Scientist: The target is a putative zinc ribbon domain-containing protein from Bacteroidota, possibly just one domain of it, and the binder is a nanobody.

Target sequence: MKTTDMNICQNCGIPIRSMSDFGTYADGSANTDYCFDCYQDGLFTDHIITLEEKMARNIAIAQKLGMTRSKAHQMAKSKLRGLSRWHKSRKKVSSKKKEQGDT

Starting nanobody: QVQLVESGGGLVQAGGSLRLSCAASGSIEGPNPMGWYRQAPGKQRELVAAILRGGATLYADSVKGRFTISRDNAKNTVYLQMNSLKPGDTAVYYCNLPQKILYEIEQYWGQGTQVTVSS

Backbone model:
């Protein structure tokens, strides 16, 4: 499996190495695209809509943890930019497959 | 830093019950997912049960209907009620707490508590 398929949380970039660390759909089944913190009961747990917002929050947290601003920015860029949650060209195209039986 | 202390293990006859407890202490952010794993001699450690941040529970197929995980968030304590115990449940049971720190999940483990089920 590749990096995007190797159980990397597509919302926050964290590696997911245990089945108990996946996010969950409303029926309790695992969503292997996200970690337990990002996706619960079929919903994202944050209300962040854009990569810019997500980066700003992660940079602020990293600085509170003692990172320089430059390193915090570099890490946020490295960890977040490739994730499918924030890929602006992907979401609608792939989600269009959910034609959900309009017969 | 997080420390996990398990208790409640012991020797029990098949068909009996035990209740494991795991008290977590230290720097814990909110209700983290917590879980129980077990390792029998000569086998790999396996997930038994987990309770997620929102309260959803997961169980190994081999324990569904017999084991129940629960949590007391005020005490940062997770419990495993084990009913209808079988000799195959004999193992060291480990408490687990994953904690997300920005871009990493740190895994904390207890020292384990022995459960022995005699026939």
């Amino acid at each position: 499996m590749k990096t995007t398929d190797m159980n990397i949380c597509q919302n926050c970039g964290i590696p997911i190495r245990s089945m108990s660390d996946f996010g969950t759909y409303a029926d309790g089944s695992a969503n292997t695209d996200y970690c337990f913190d990002c996706y619960q009961d079929g919903l994202f747990t944050d209300h962040i809509i854009t990569l810019e917002e997500k980066m700003a929050r992660n940079i602020a947290i990293a600085q509170k943890l003692g990172m320089t601003r430059s390193k915090a920015h570099q890490m946020a860029k490295s960890k977040l930019r490739g994730l499918s949650r924030w890929h602006k060209s992907r979401k609608k195209v792939s989600s269009k497959k959910k034609e959900q039986g309009d017969t | 830093q997080v420390q996990l202390v398990e208790s409640g293990g012991g020797l029990v006859q098949a068909g009996g019950s035990l209740r494991l407890s795991c008290a977590a202490s230290g720097s814990i952010e909110g209700p983290n997912p917590m879980g129980w794993y077990r390792q029998a001699p000569g086998k790999q450690r396996e997930l038994v049960a987990a309770i997620l941040r929102g309260g959803a529970t997961l169980y190994a197929d081999s324990v569904k209907g017999r084991f129940t995980i629960s949590r007391d968030n005020a005490k940062n304590t997770v419990y495993l009620q084990m009913n209808s115990l079988k000799p195959g449940d004999t193992a060291v049971y480990y408490c687990n707490l994953p904690q997300k720190i920005l871009y990493e999940i740190e895994q904390y483990w207890g020292q384990g508590t022995q459960v022995t089920v005699s026939s």

What does the site look like?

Colleague: It includes a polar patch at target S18, S20 and D21, a loop carrying F36, D37 and Q40, and a largely nonpolar helical surface around I61, A62, L65 and M75. Every structure and binding effect we discuss is predicted by computation, not measured. Numbering runs sequentially along each chain and follows no antibody scheme.

Scientist: What does P31→K do in the nanobody's CDR1?

Colleague: The proline has no lasting contact with the target, and the candidate ranks about level with the start. Lysine finds no steady partner either, which probably explains the indifference. The starting design remains the running best.

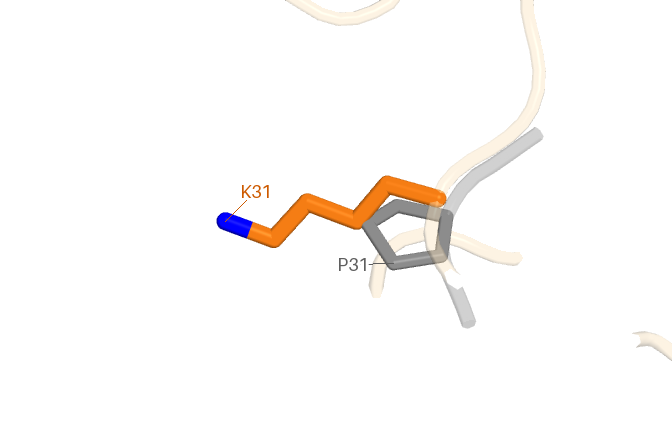
P31→K, with the old side chain gray and the new one orange; target residues, blue in other close-ups, are too distant to be drawn. The close-ups each come from a single predicted structure, whose polar contacts are dashed; only those that persist from model to model count as bonds in the text.

Scientist: And L102→S, in CDR3?

Colleague: L102 rests against target N58, I61 and A62. With serine, computed binding goes down. No reliable pose emerges, so the new contacts are unknown, but a small polar side chain would plausibly cover that helical surface poorly. Leucine stays.

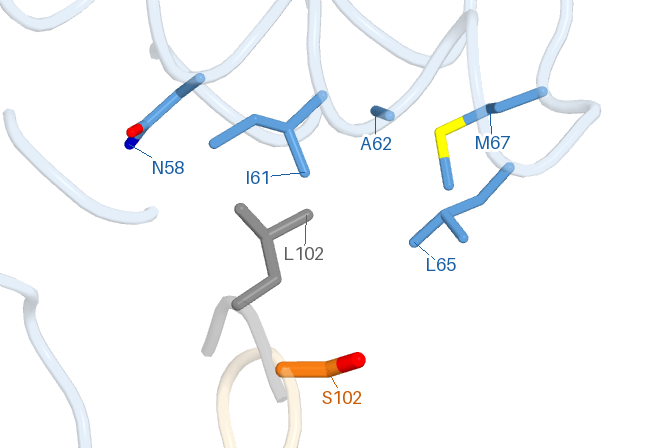
L102→S beside target N58, I61, A62 and L65.

Scientist: How does P33→V + P98→K fare?

Colleague: P33 in CDR1 touches target F36, while P98 in CDR3 touches D21 and F36. The pair ranks higher and becomes the running best. V33 keeps the F36 contact, and K98 forms a salt bridge with target D21 plus hydrogen bonds to S18 and S20.

Elsewhere, binder P31 now meets target D37, and binder L52 shifts from target T24 to F36 and Q40. Binder R53 leaves Q40, and binder Q107 loses its hydrogen bond to D21. An amine among a carboxylate and two hydroxyls is an appealing explanation, but neither substitution is tested alone.

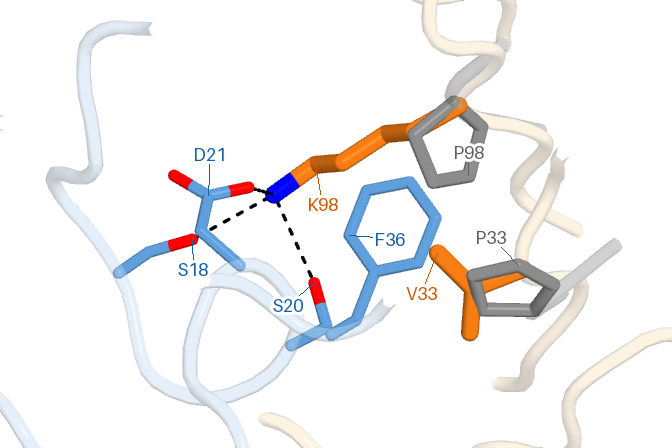
P33→V + P98→K with target S18, S20, D21 and F36.

Scientist: On that background, what about P31→G + A56→I?

Colleague: P31 lies against target D37, and A56 in CDR2 against Q40. Computed binding is essentially unchanged, so neither is kept. G31 only grazes target F36 and D37, and I56 contacts T24 instead of Q40. Target F36 gains binder I105 and loses binder L52. Small gains and losses may cancel.

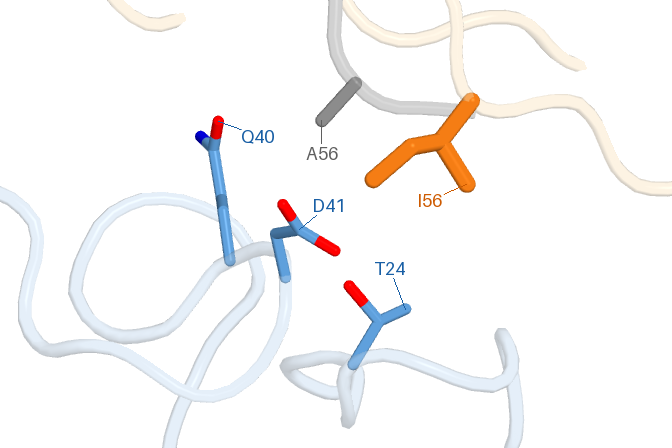
A56→I with target T24, Q40 and D41.

Scientist: What happens with L52→T in CDR2?

Colleague: The leucine sits against target F36 and Q40. This candidate is a far better predicted binder and takes over as the running best. Threonine preserves both contacts and adds a hydrogen bond to Q40. It probably suits this mixed surface because it offers a methyl group for packing and a hydroxyl for the polar neighbour.

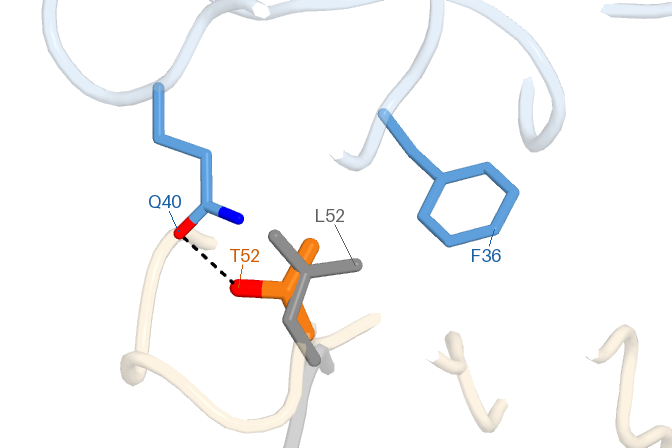
L52→T with target F36 and Q40.

Scientist: And L58→M, also in CDR2?

Colleague: At this stage binder L58 touches target M19. Methionine is superior by the score and is carried forward. It holds M19 and also reaches target A30, although binder L47 loses M19 and binder Y103 loses target L80. The longer, unbranched chain may follow this surface more easily.

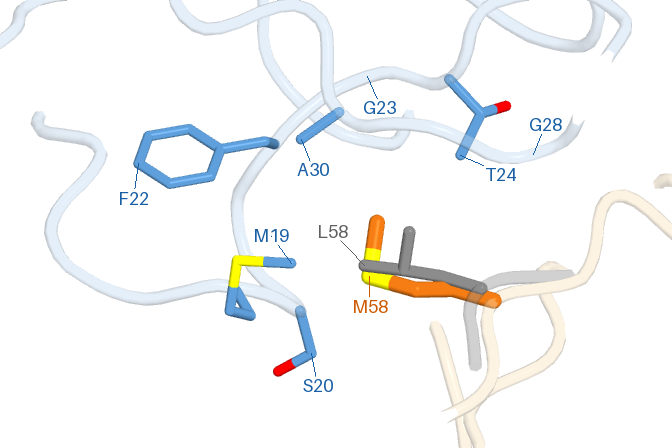
L58→M among target M19, S20, T24 and A30.

Scientist: What does Y103→F do in CDR3?

Colleague: Y103 hydrogen-bonds to target N58 and lies against N58, M75 and K79. Phenylalanine ranks lower, so tyrosine stays. The ring retains M75 and K79 and picks up target C12, but loses N58. Binder L102 also lets go of target I61, while I105 gains F36. The missing hydroxyl is the likely cost, since its bond may help seat the loop.

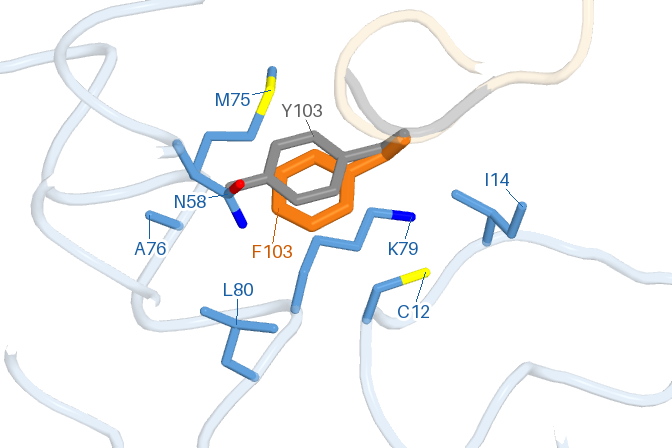
Y103→F with target C12, N58, M75 and K79.

Scientist: How about P31→Y?

Colleague: The proline contacts target D37. Computed binding goes down sharply, and the candidate is dropped. Tyrosine has no stable partner, T52 loses its hydrogen bond to target Q40, A56 leaves Q40, and M58 leaves target M19, although I105 gains F36. The bulky ring may shift how the nanobody sits, with CDR2 paying for a change in CDR1.

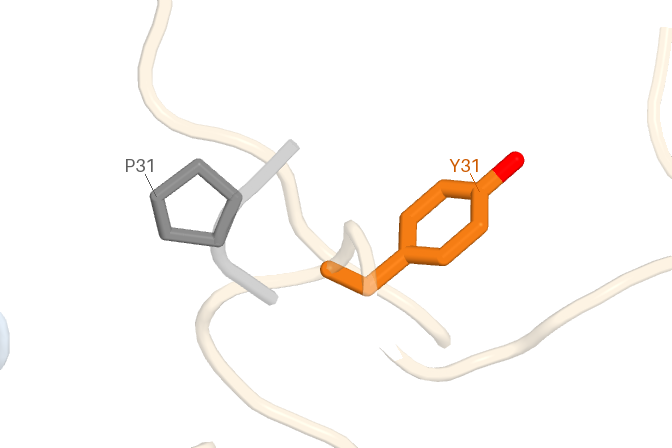
P31→Y, with the old binder laid onto the new pose and no target residue near enough to draw.

Scientist: What comes of Y103→Q?

Colleague: It replaces the ring that spans target N58, M75 and K79, and the result is a poorer predicted binder. Glutamine touches only K79, and binder L102 loses N58. New contacts from binder L47 to target M19 and from I105 to F36 do not compensate. A group able to hydrogen-bond seems insufficient without the ring's reach and breadth.

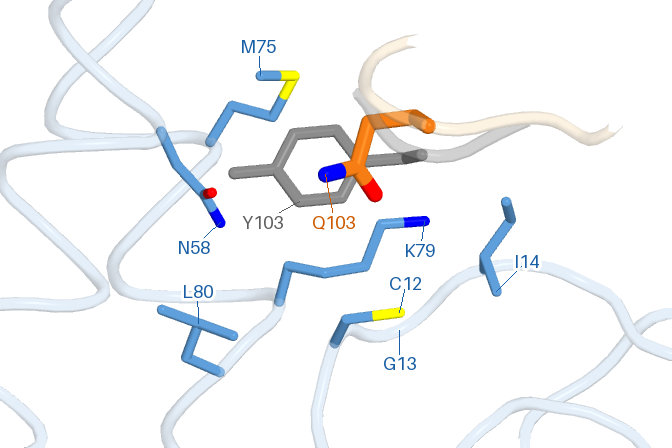
Y103→Q with target N58, M75, K79 and L80.

Scientist: And Y103→D?

Colleague: Compared again with tyrosine on target N58, M75 and K79, this ranks far worse. Aspartate makes a salt bridge with K79, and binder L47 and I105 gain the same contacts as with glutamine. However, the ring's packing is gone, and L102 loses target N58 and I61. A charge pair probably cannot repay both the lost packing and the cost of stripping water from a carboxylate.

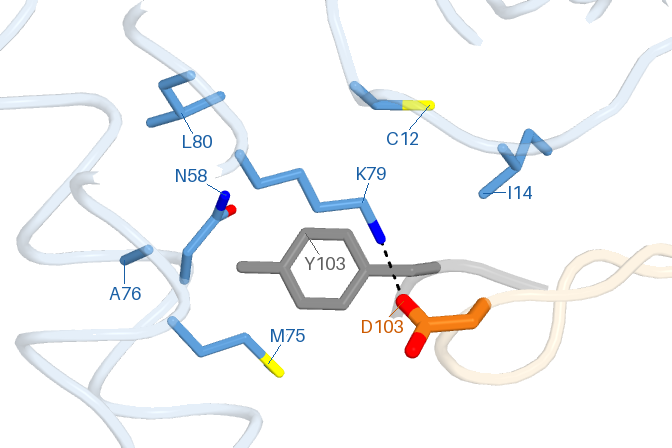
Y103→D with target N58, M75 and K79.

Scientist: Where does Y103→S + I105→L land?

Colleague: Y103 has those same three partners, and I105, also in CDR3, touches target I14 and D21. The pair is far inferior by the score. Serine merely brushes target I14, P15 and K79, while L105 keeps the isoleucine's partners and adds F36. Binder L102 again loses N58 and I61. Losing the ring is the likelier cause, given the other substitutions at 103, but the leucine's own effect is not isolated.

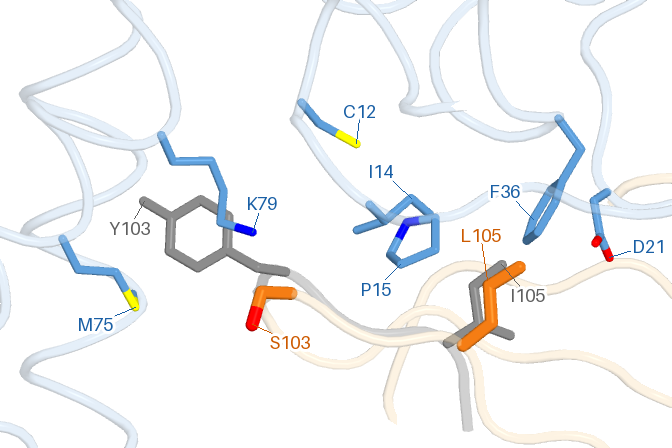
Y103→S + I105→L with target I14, P15, D21, F36 and K79.

Scientist: What about L102→Y?

Colleague: In the running best, L102 covers target N58, I61, A62 and L65. With tyrosine, computed binding goes down. The ring keeps A62 and L65 but trades N58 and I61 for M67 and M75, and neighbouring Y103 no longer packs against N58. Binder K100 and I105 gain target C35 and F36, respectively, yet leucine's fit along the helix appears to matter more.

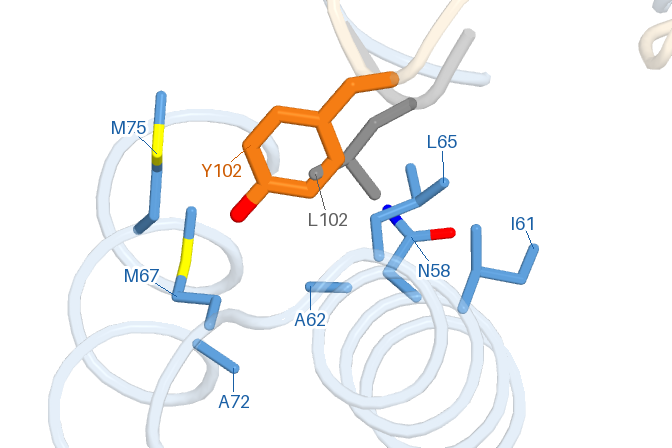
L102→Y with target N58, I61, A62, L65, M67 and M75.

Scientist: How does A56→S + Y103→F compare?

Colleague: A56 touches target Q40, and Y103 has its hydrogen bond to N58 along with its ring contacts. The candidate ranks lower. S56 keeps Q40 and hydrogen-bonds to target T24 and D41. F103 still lies against N58, M75 and K79 but cannot make the hydrogen bond, and L102 loses N58. Phenylalanine alone already ranks lower, so the serine's new bonds apparently fail to rescue it.

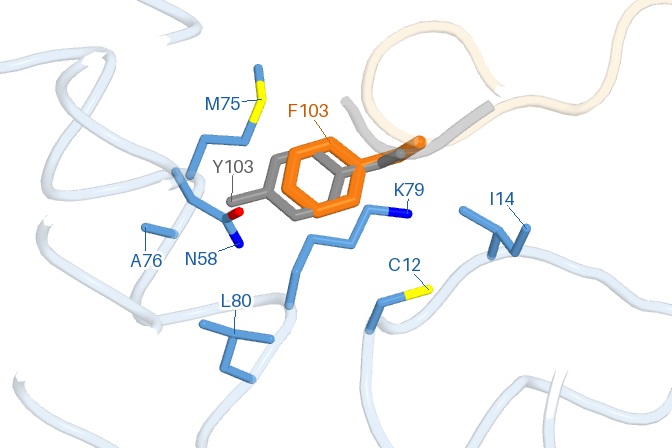
Y103→F with target N58, M75 and K79.

Scientist: And A56→N by itself?

Colleague: Against alanine, with its contact to target Q40, asparagine is inferior by the score. It retains Q40 and adds a hydrogen bond to target T24, while binder Y103 regains target L80. These contacts do not explain the decline.

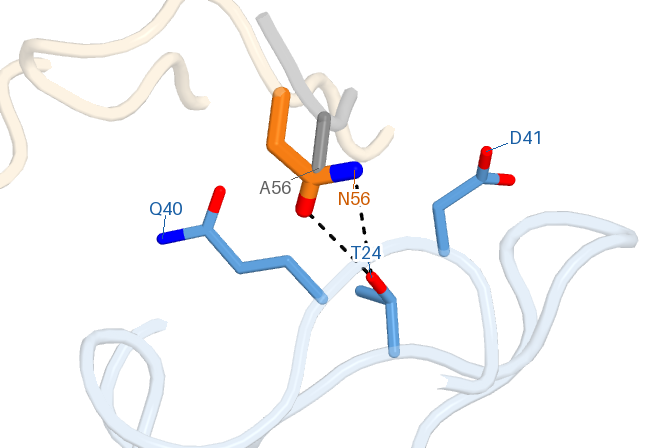
A56→N with target T24, Q40 and D41.

Scientist: What is predicted for P31→L + G55→S?

Colleague: P31 rests on target D37, and G55 in CDR2 just skims Q40. Together they give a far poorer predicted binder. L31 meets target T45 instead, and S55 has no steady contact. Binder K98 and I105 gain target F36, but A56 loses Q40, and M58 loses M19 and A30. The weakened CDR2 contacts recall tyrosine at 31, though either substitution could be responsible.

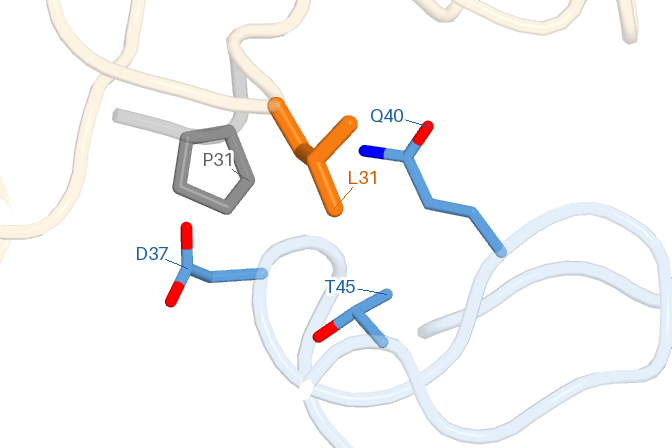
P31→L with target D37, Q40 and T45, the old binder laid onto the new pose.

Scientist: What does G55→R do?

Colleague: The glycine is only marginally in contact with target Q40. The ranking hardly moves, and the running best stands. Arginine likewise only skims Q40, suggesting that this position lies at the rim, with room for a long side chain but little for it to grip.

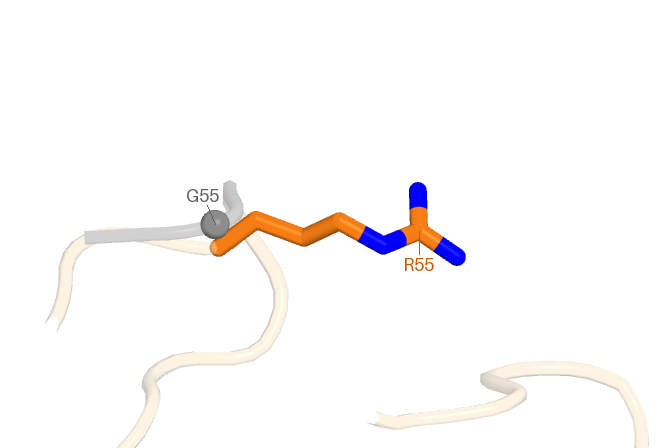
G55→R, with no target residue near enough to draw.

Scientist: And A56→Y + T57→I?

Colleague: A56 contacts target Q40, while its CDR2 neighbour T57 lightly brushes target T24 and G28. This candidate ranks far lower. Y56 hydrogen-bonds to T24 and lies against T24 and D41, and I57 finds no lasting partner. Meanwhile, T52 loses both its packing and its hydrogen bond with Q40, and M58 loses M19. The pair may displace CDR2 from more valuable contacts, with the blame not separable.

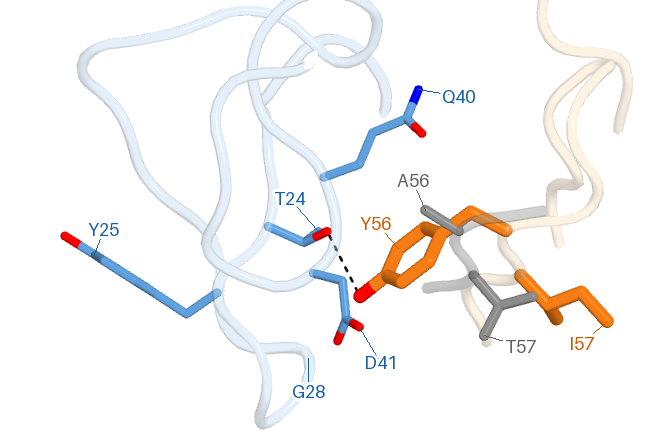
A56→Y + T57→I with target T24, G28, Q40 and D41.

Scientist: How does P31→V + K100→R turn out?

Colleague: P31 touches target D37. K100 in CDR3 lies against target C12, I14 and D37, forms a salt bridge with D37, and sits near the like-charged target K54. Computed binding goes down steeply. Valine still touches D37, and arginine keeps everything except the packing against D37. So small a difference does not account for so large a drop, and neither substitution can be singled out.

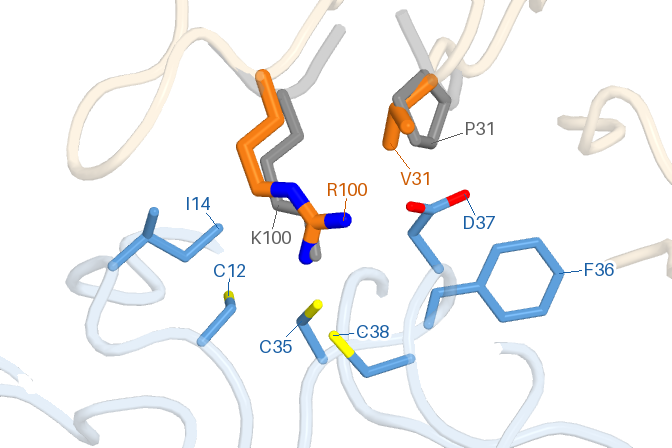
P31→V + K100→R with target C12, I14, F36 and D37.

Scientist: Which design is best overall?

Colleague: The one carrying P33→V + L52→T + L58→M + P98→K. It ranks far better than the start, and its interface is predicted with confidence.

Final nanobody: QVQLVESGGGLVQAGGSLRLSCAASGSIEGPNVMGWYRQAPGKQRELVAAITRGGATMYADSVKGRFTISRDNAKNTVYLQMNSLKPGDTAVYYCNLKQKILYEIEQYWGQGTQVTVSS

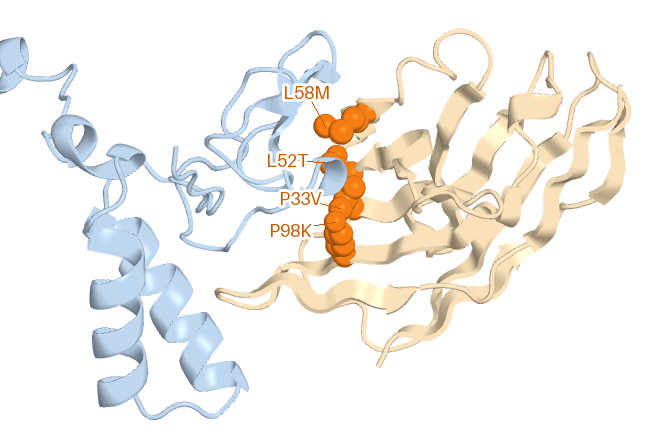
The final complex, with the target pale blue, the binder pale orange and the side chains that differ from the start as orange spheres.

Scientist: So what does this target want from a binder?

Colleague: In CDR3, the predictions favor leucine at 102 along the target helix from N58 to L65, and tyrosine at 103, with a ring for M75 and K79 and a hydrogen bond to N58. The favored design also pairs K98 with target D21, S18 and S20, pairs K100 with target D37, and sets V33 on F36 and I105 on I14, though their separate contributions are unresolved. In CDR2, the predictions favor a small side chain that both packs and hydrogen-bonds at 52, threonine against target F36 and Q40, and a flexible nonpolar one at 58, methionine against M19 and A30.

They disfavor serine or tyrosine at 102, removing the hydroxyl or ring at 103, tyrosine at 31 and asparagine at 56. Extra hydrogen bonds to target T24 or a salt bridge to K79 bring no predicted gain in these candidates. A new polar contact looks most promising when, as with threonine at 52, it leaves the existing packing intact.